# Substitutions in a minibinder against desulfoferrodoxin

The target was desulfoferrodoxin, a non-heme iron protein that reduces superoxide in anaerobic microbes. The modelled binding site consisted mostly of loops, bordered by strands and a short helical stretch, and included several glutamates.

Target sequence: MIRCNQLYICEHCGNIVEIVQAGGPKVRCCGQAMTLLEENTRDAAQEKHVPVVVEEDGGIRVTVGEVAHPMTDEHWIPWIEVIQGPTILRKHLLPGETPEAFFAGIKGPVVARAYCNLHGHWTRG

Starting minibinder, 92 residues: QRRRRYRRLYRRLARQHGVEDDEDEEDVEELAEWDPEYFRMMLGRGGRMSRREFRYRRQSLRVQARNFREYLRQTGLPRTPENLRRFLIRFW

All structures and binding outcomes here were computed, and none was measured. Each step made one or two substitutions in the best design so far and was compared with it.

## Step 1: E53D+N67E

Our model suggested that E53D+N67E greatly enhanced recognition of the target. Both positions lay on binder helix 4. N67 had hydrogen-bonded to target E47, whereas E67 formed a salt bridge with target K48 despite the like charge of E47 nearby. The shorter D53 rested against target T98 instead of hydrogen-bonding to it, and stayed near target E100.

Elsewhere, binder R85 gained a salt bridge to target E74, and binder R52 lost one to target E100. The new charge pairs may have helped, but neither substitution could be credited alone. Both were carried forward.

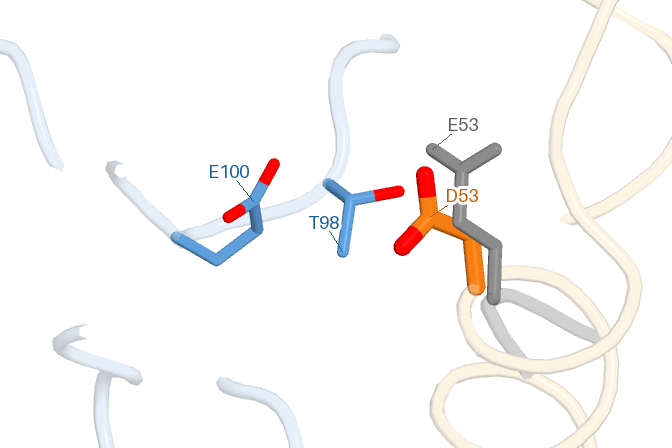
E53D beside target T98 and E100, with the old side chain in gray, the new one in orange and target residues in blue. The close-ups each come from a single predicted structure, whose polar contacts are dashed; the text goes by what most predictions agree on, which may be fewer bonds.

## Step 2: R79P+F91M

Relative to the best design so far, R79P+F91M was predicted to bind better. Binder loop position 79 had no lasting target contact before or after, and M91 on helix 5 only grazed target A45 and K48, as F91 had. The contacts did not explain the gain, although proline may have stiffened the loop. Both substitutions were kept.

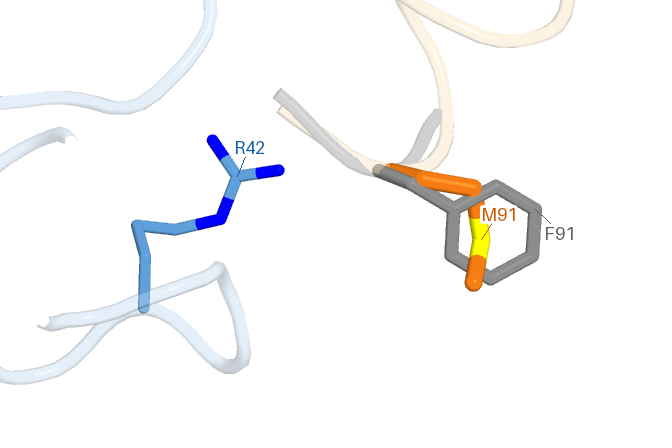
F91M, shown with target R42.

## Step 3: V28E+Y56R

Versus the best design so far, V28E+Y56R bound far worse in the model. Y56 on binder helix 4 had nestled against target T63, V67, A68, T98 and P99 and hydrogen-bonded to the backbone of V64 and G65. V28 on binder helix 2 had made no persistent contact. The variant could not be placed reliably and was dropped. Losing the tyrosine was the likelier cause, though V28E could have disturbed the fold.

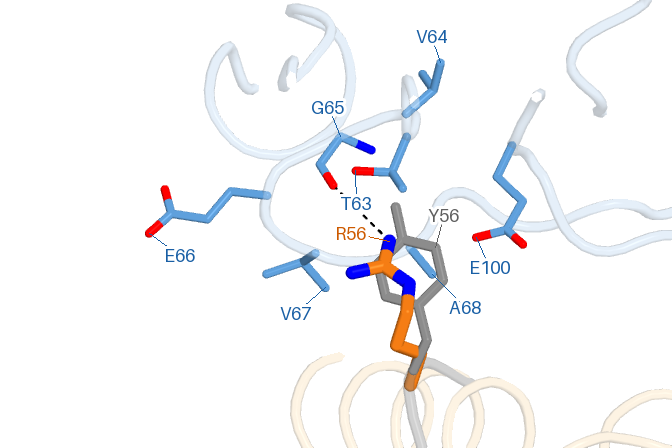
Y56R among target T63, V64, G65, V67 and A68.

## Step 4: R52Q+I89R

R52Q+I89R sharply weakened predicted binding. R52 on binder helix 4 had formed a salt bridge with target E56 and leaned on target R61, while neutral Q52 hardly reached either. On helix 5, R89 preserved the isoleucine's contact with target L118 and backbone hydrogen bond to target H119, but lost its packing against target H75. Either loss could have mattered, and neither substitution was kept.

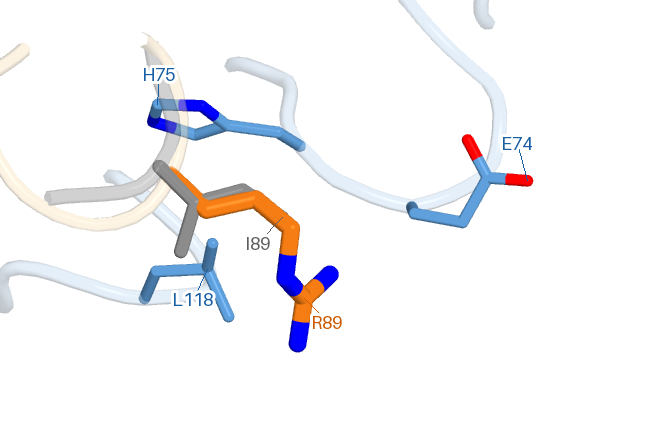
I89R near target E74, H75 and L118.

## Step 5: P81D+W92L

On the prediction, we called P81D+W92L a heavy loser for binding. W92, the binder's last residue, had lain against target K48, V67 and P70, with a backbone hydrogen bond to target H49. P81 on binder helix 5 had no stable target contact. No trustworthy complex emerged, and the pair was discarded. Removing the broad indole ring was a plausible cause, but this step did not separate it from P81D.

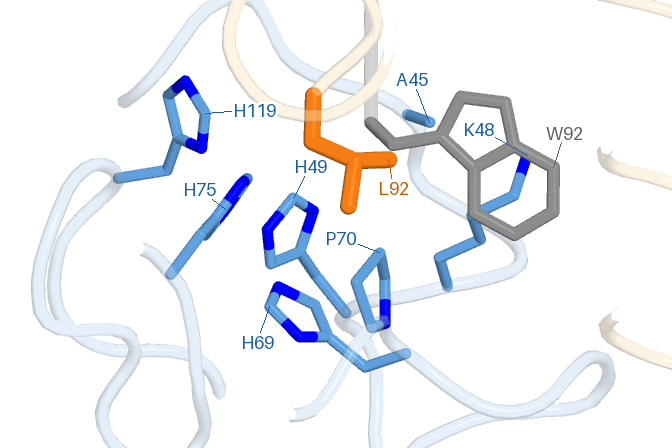
W92L with target K48, H49, H69 and P70.

## Step 6: Y56V+I89Q

Our model suggested that Y56V+I89Q severely hindered recognition of the target. Of the tyrosine's partners, binder V56 retained only target T98, and the hydrogen bonds to the target backbone were gone. Binder Q89 kept the isoleucine's contacts with target H75, L118 and H119. This pointed to position 56, where valine lacked both reach and a hydroxyl group. The pair was set aside.

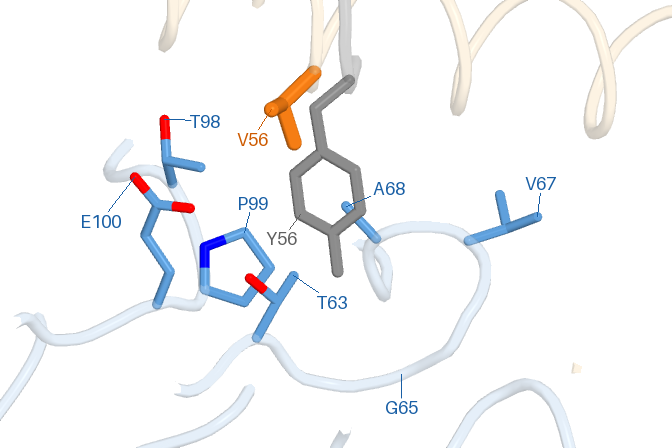
Y56V among target T63, V67, A68, T98 and P99.

## Step 7: D53S

Relative to the best design so far, D53S was expected to bind better. Binder D53 had held a negative charge close to target E100. Serine kept the packing against target T98 and hydrogen-bonded to E100, so a small neutral hydroxyl probably turned a repulsion into an attraction. Binder W92 also gained a backbone hydrogen bond to target H69. D53S was carried forward.

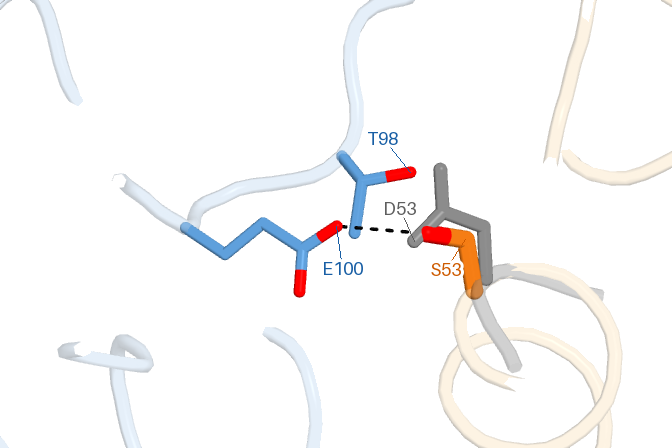
D53S beside target T98 and E100.

## Step 8: Y56S+L88S

Versus the best design so far, now carrying S53, Y56S+L88S was computed to bind much worse. Binder S56 merely brushed target A68 and T98, its hydroxyl apparently on too short a side chain to replace the tyrosine's. On helix 5, S88 gained a hydrogen bond to target H75, which L88 had scarcely touched, while binder I89 lost its packing there. The losses at position 56 probably dominated, and the pair was dropped.

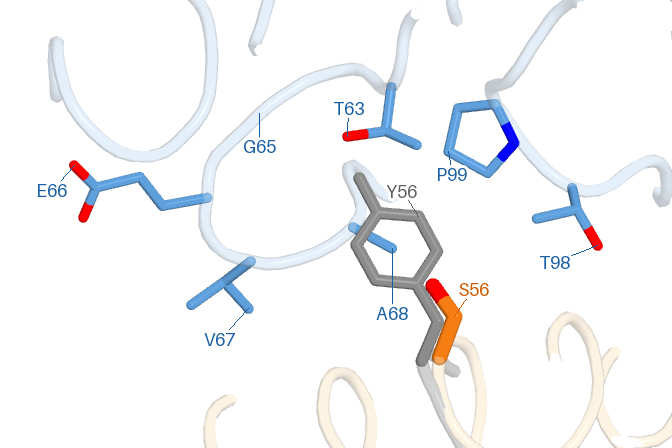
Y56S with target T63, V67, A68, T98 and P99.

## Step 9: Y38Q

We called Y38Q a loser for predicted binding. On binder helix 3, glutamine lay against target T72 as tyrosine had, so the local contacts gave no clear explanation. Elsewhere, the hydrogen bond from binder S53 moved from target E100 to T98, and binder I89 left target H75. The rigid ring may have helped seat the binder. Y38 stayed.

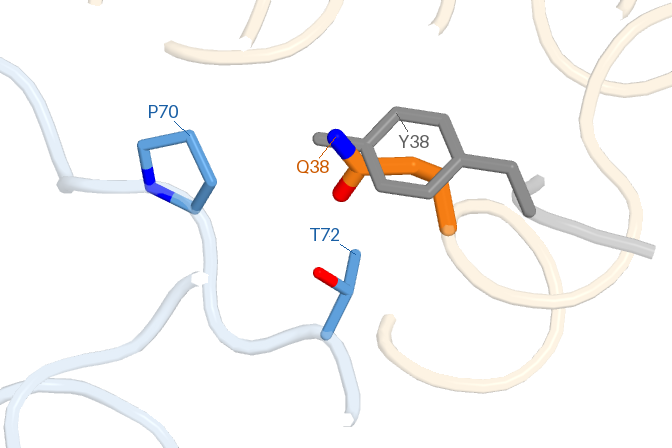
Y38Q near target P70 and T72.

## Step 10: Y56R+M91V

Y56R+M91V greatly weakened modelled binding. The variant had no dependable placement from which to read new contacts. Binder M91 had only skimmed target A45 and K48, whereas binder Y56 had bridged the target loops carrying V67 and T98, making Y56R the stronger suspect. Neither substitution was retained.

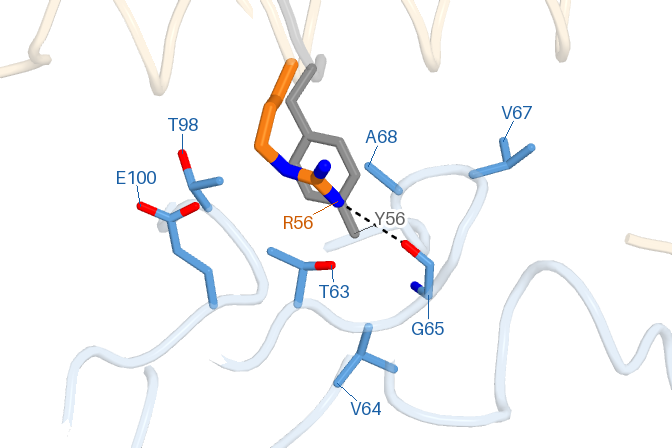
Y56R with target T63, V64, G65, V67, A68 and T98.

## Step 11: R45K+L88K

Our model suggested that R45K+L88K strongly hindered recognition of the target. R45, in a binder loop, had made only glancing contact with target G96, as had binder L88 with target H75. The variant's position on the target was uncertain, and those slight contacts did not account for so large a loss. A lysine at 88 might have unsettled helix 5. The pair was rejected.

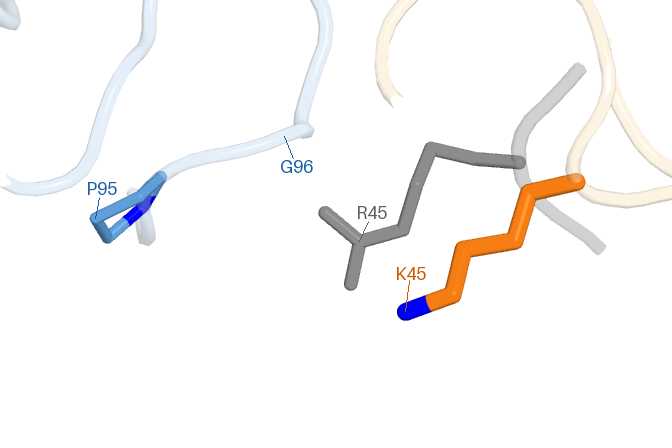
R45K near target P95 and G96, with the variant laid onto the earlier design's pose.

## Step 12: R57K

Relative to the best design so far, R57K was predicted to bind about the same. R57 on binder helix 4 had packed against target E97 and T98 and hydrogen-bonded to T98 and the G96 backbone. Lysine lay against T98 and bonded to the backbones of G96 and E97. Another long, positive hydrogen-bond donor seemed able to do the same job. With no clear gain, R57 remained.

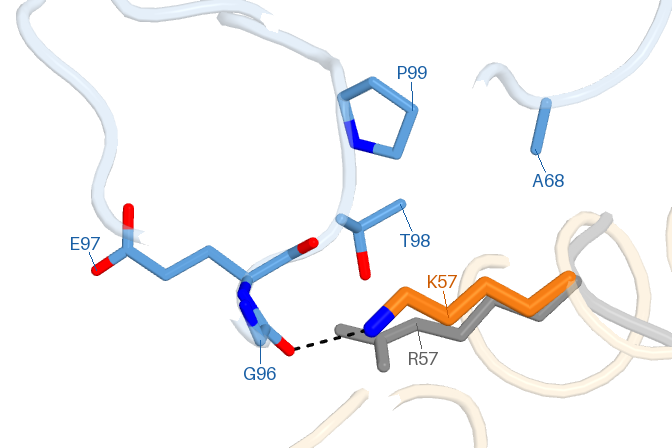
R57K beside target G96, E97 and T98.

## Step 13: R57E

Versus the best design so far, R57E bound far worse in the model. Binder E57 lost all the arginine's contacts with target G96, E97 and T98 and only grazed target R42. A carboxylate cannot donate hydrogen bonds to backbone carbonyls, and this acidic part of the target probably repelled it as well. It was not kept.

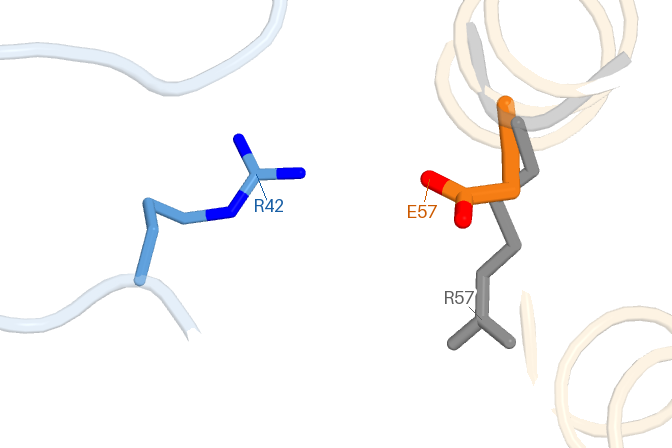
R57E and target R42, with the old binder laid onto the new pose.

## Step 14: R57Y

R57Y weakened predicted binding. Binder Y57 found no lasting partner in place of target G96, E97 and T98. Binder I89 also lost target H75, although binder R90 gained a backbone hydrogen bond to target R42. Together with the lysine and glutamate results, this suggested that position 57 preferred a flexible positive side chain, with a neutral ring costing less than a reversed charge. R57 was retained.

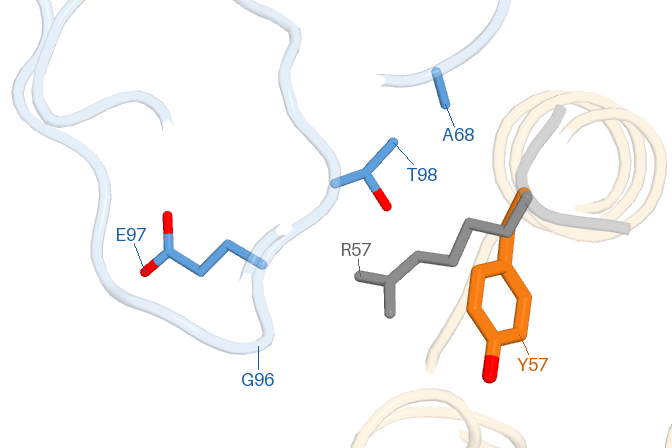
R57Y with target A68, G96, E97 and T98.

## Step 15: S60L+W92Q

We called S60L+W92Q a loser by a wide margin for computed binding. S60 on binder helix 4 had sat against target A68 and hydrogen-bonded to its backbone, while binder W92 had covered target K48, V67 and P70. The model found no convincing arrangement for the variant. Leucine may have crowded A68, and glutamine offered less nonpolar surface than tryptophan, but the effects could not be separated. Both were discarded.

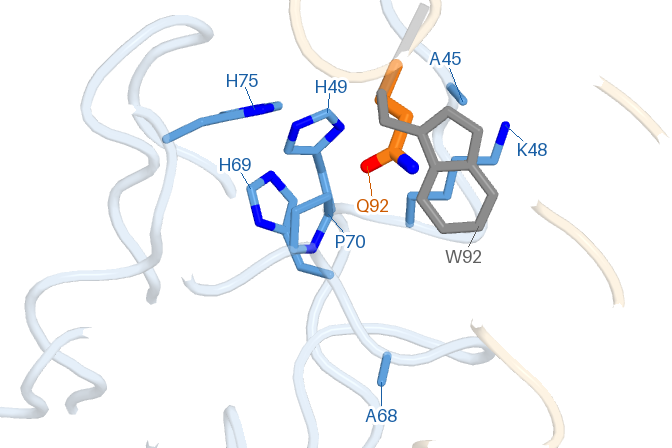
W92Q near target K48, H49, H69 and P70, with the variant laid onto the earlier design's pose.

## Step 16: W92L

Our model suggested that W92L alone greatly hindered recognition of the target. Binder L92 still touched target K48 and P70, but lost V67 and the backbone hydrogen bonds to H49 and H69. Nearby, binder I89 shifted from target H75 and H119 to E74. The large ring probably both filled this patch and positioned the binder's terminal backbone. This loss could also have accounted for step 5 without P81D. W92 stayed.

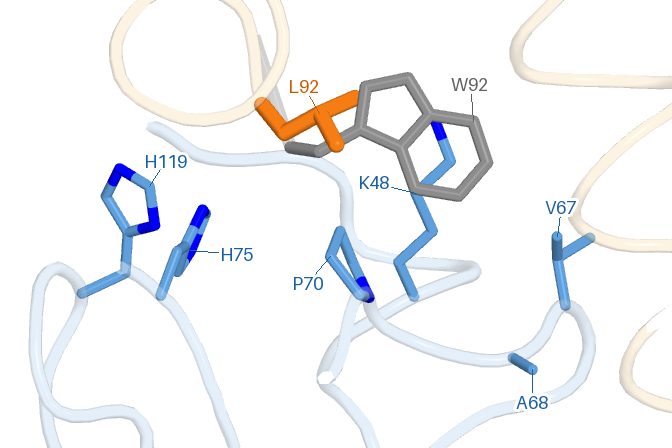
W92L among target K48, V67, A68 and P70.

## Step 17: Y56R

Relative to the best design so far, Y56R alone was expected to bind far worse. Binder R56 only skimmed target T63, A68 and E100, without the tyrosine's broad packing or its hydrogen bonds to the backbone of target V64 and G65. Length and positive charge apparently could not replace a hydroxyl-tipped ring, consistent with steps 3 and 10. Y56 was kept.

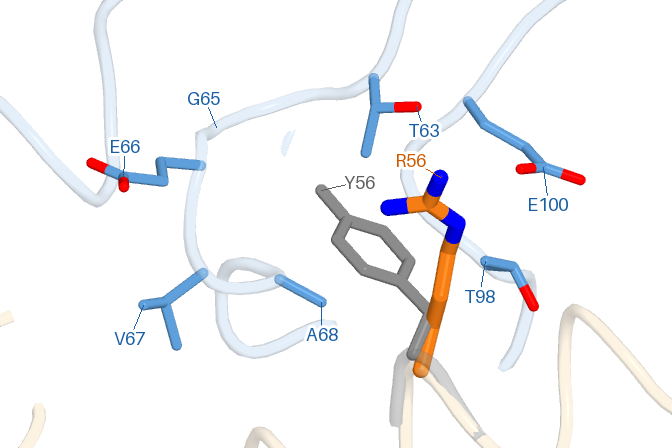
Y56R with target T63, V67, A68, T98 and E100.

## The final design

The best design overall came from step 7 and was predicted to bind far better than the start. Its net substitutions were E53S+N67E+R79P+F91M.

Final sequence: QRRRRYRRLYRRLARQHGVEDDEDEEDVEELAEWDPEYFRMMLGRGGRMSRRSFRYRRQSLRVQAREFREYLRQTGLPPTPENLRRFLIRMW

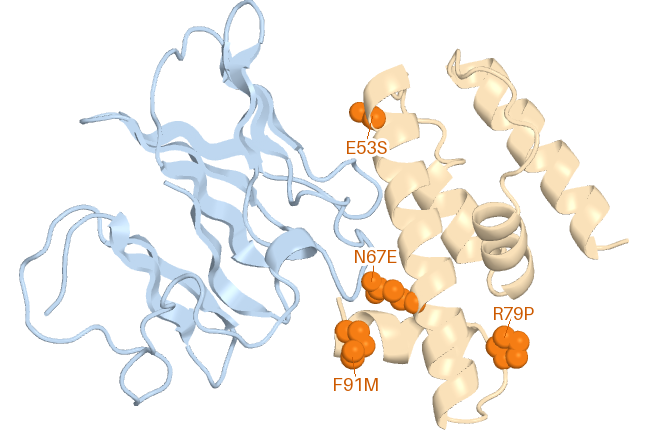
The whole final complex, with the target in pale blue, the binder in pale orange and side chains that differ from the start as orange spheres.

## What this target wants from a binder

The predictions favored an interface carried by binder helix 4 and the C-terminal end. Single substitutions supported tyrosine at 56, to pack between target loops and bond to their backbone, and tryptophan at 92, to cover target K48, V67 and P70. They also supported arginine or lysine at 57 facing target G96 to T98, a small neutral hydrogen-bonding residue at 53 beside target E100, and tyrosine over glutamine at 38.

Evidence for other binder positions came only from pairs and was less certain. It favored R52 near target E56, S60 against target A68, E67 near target K48, I89 on target H75 and L118, and P79 together with M91.

The predictions argued against arginine or small side chains at binder position 56, a smaller side chain at 92, an acid at 53, and glutamate or tyrosine at 57. They also disfavored R45K+L88K, a warning that residues with little target contact were not always free to change.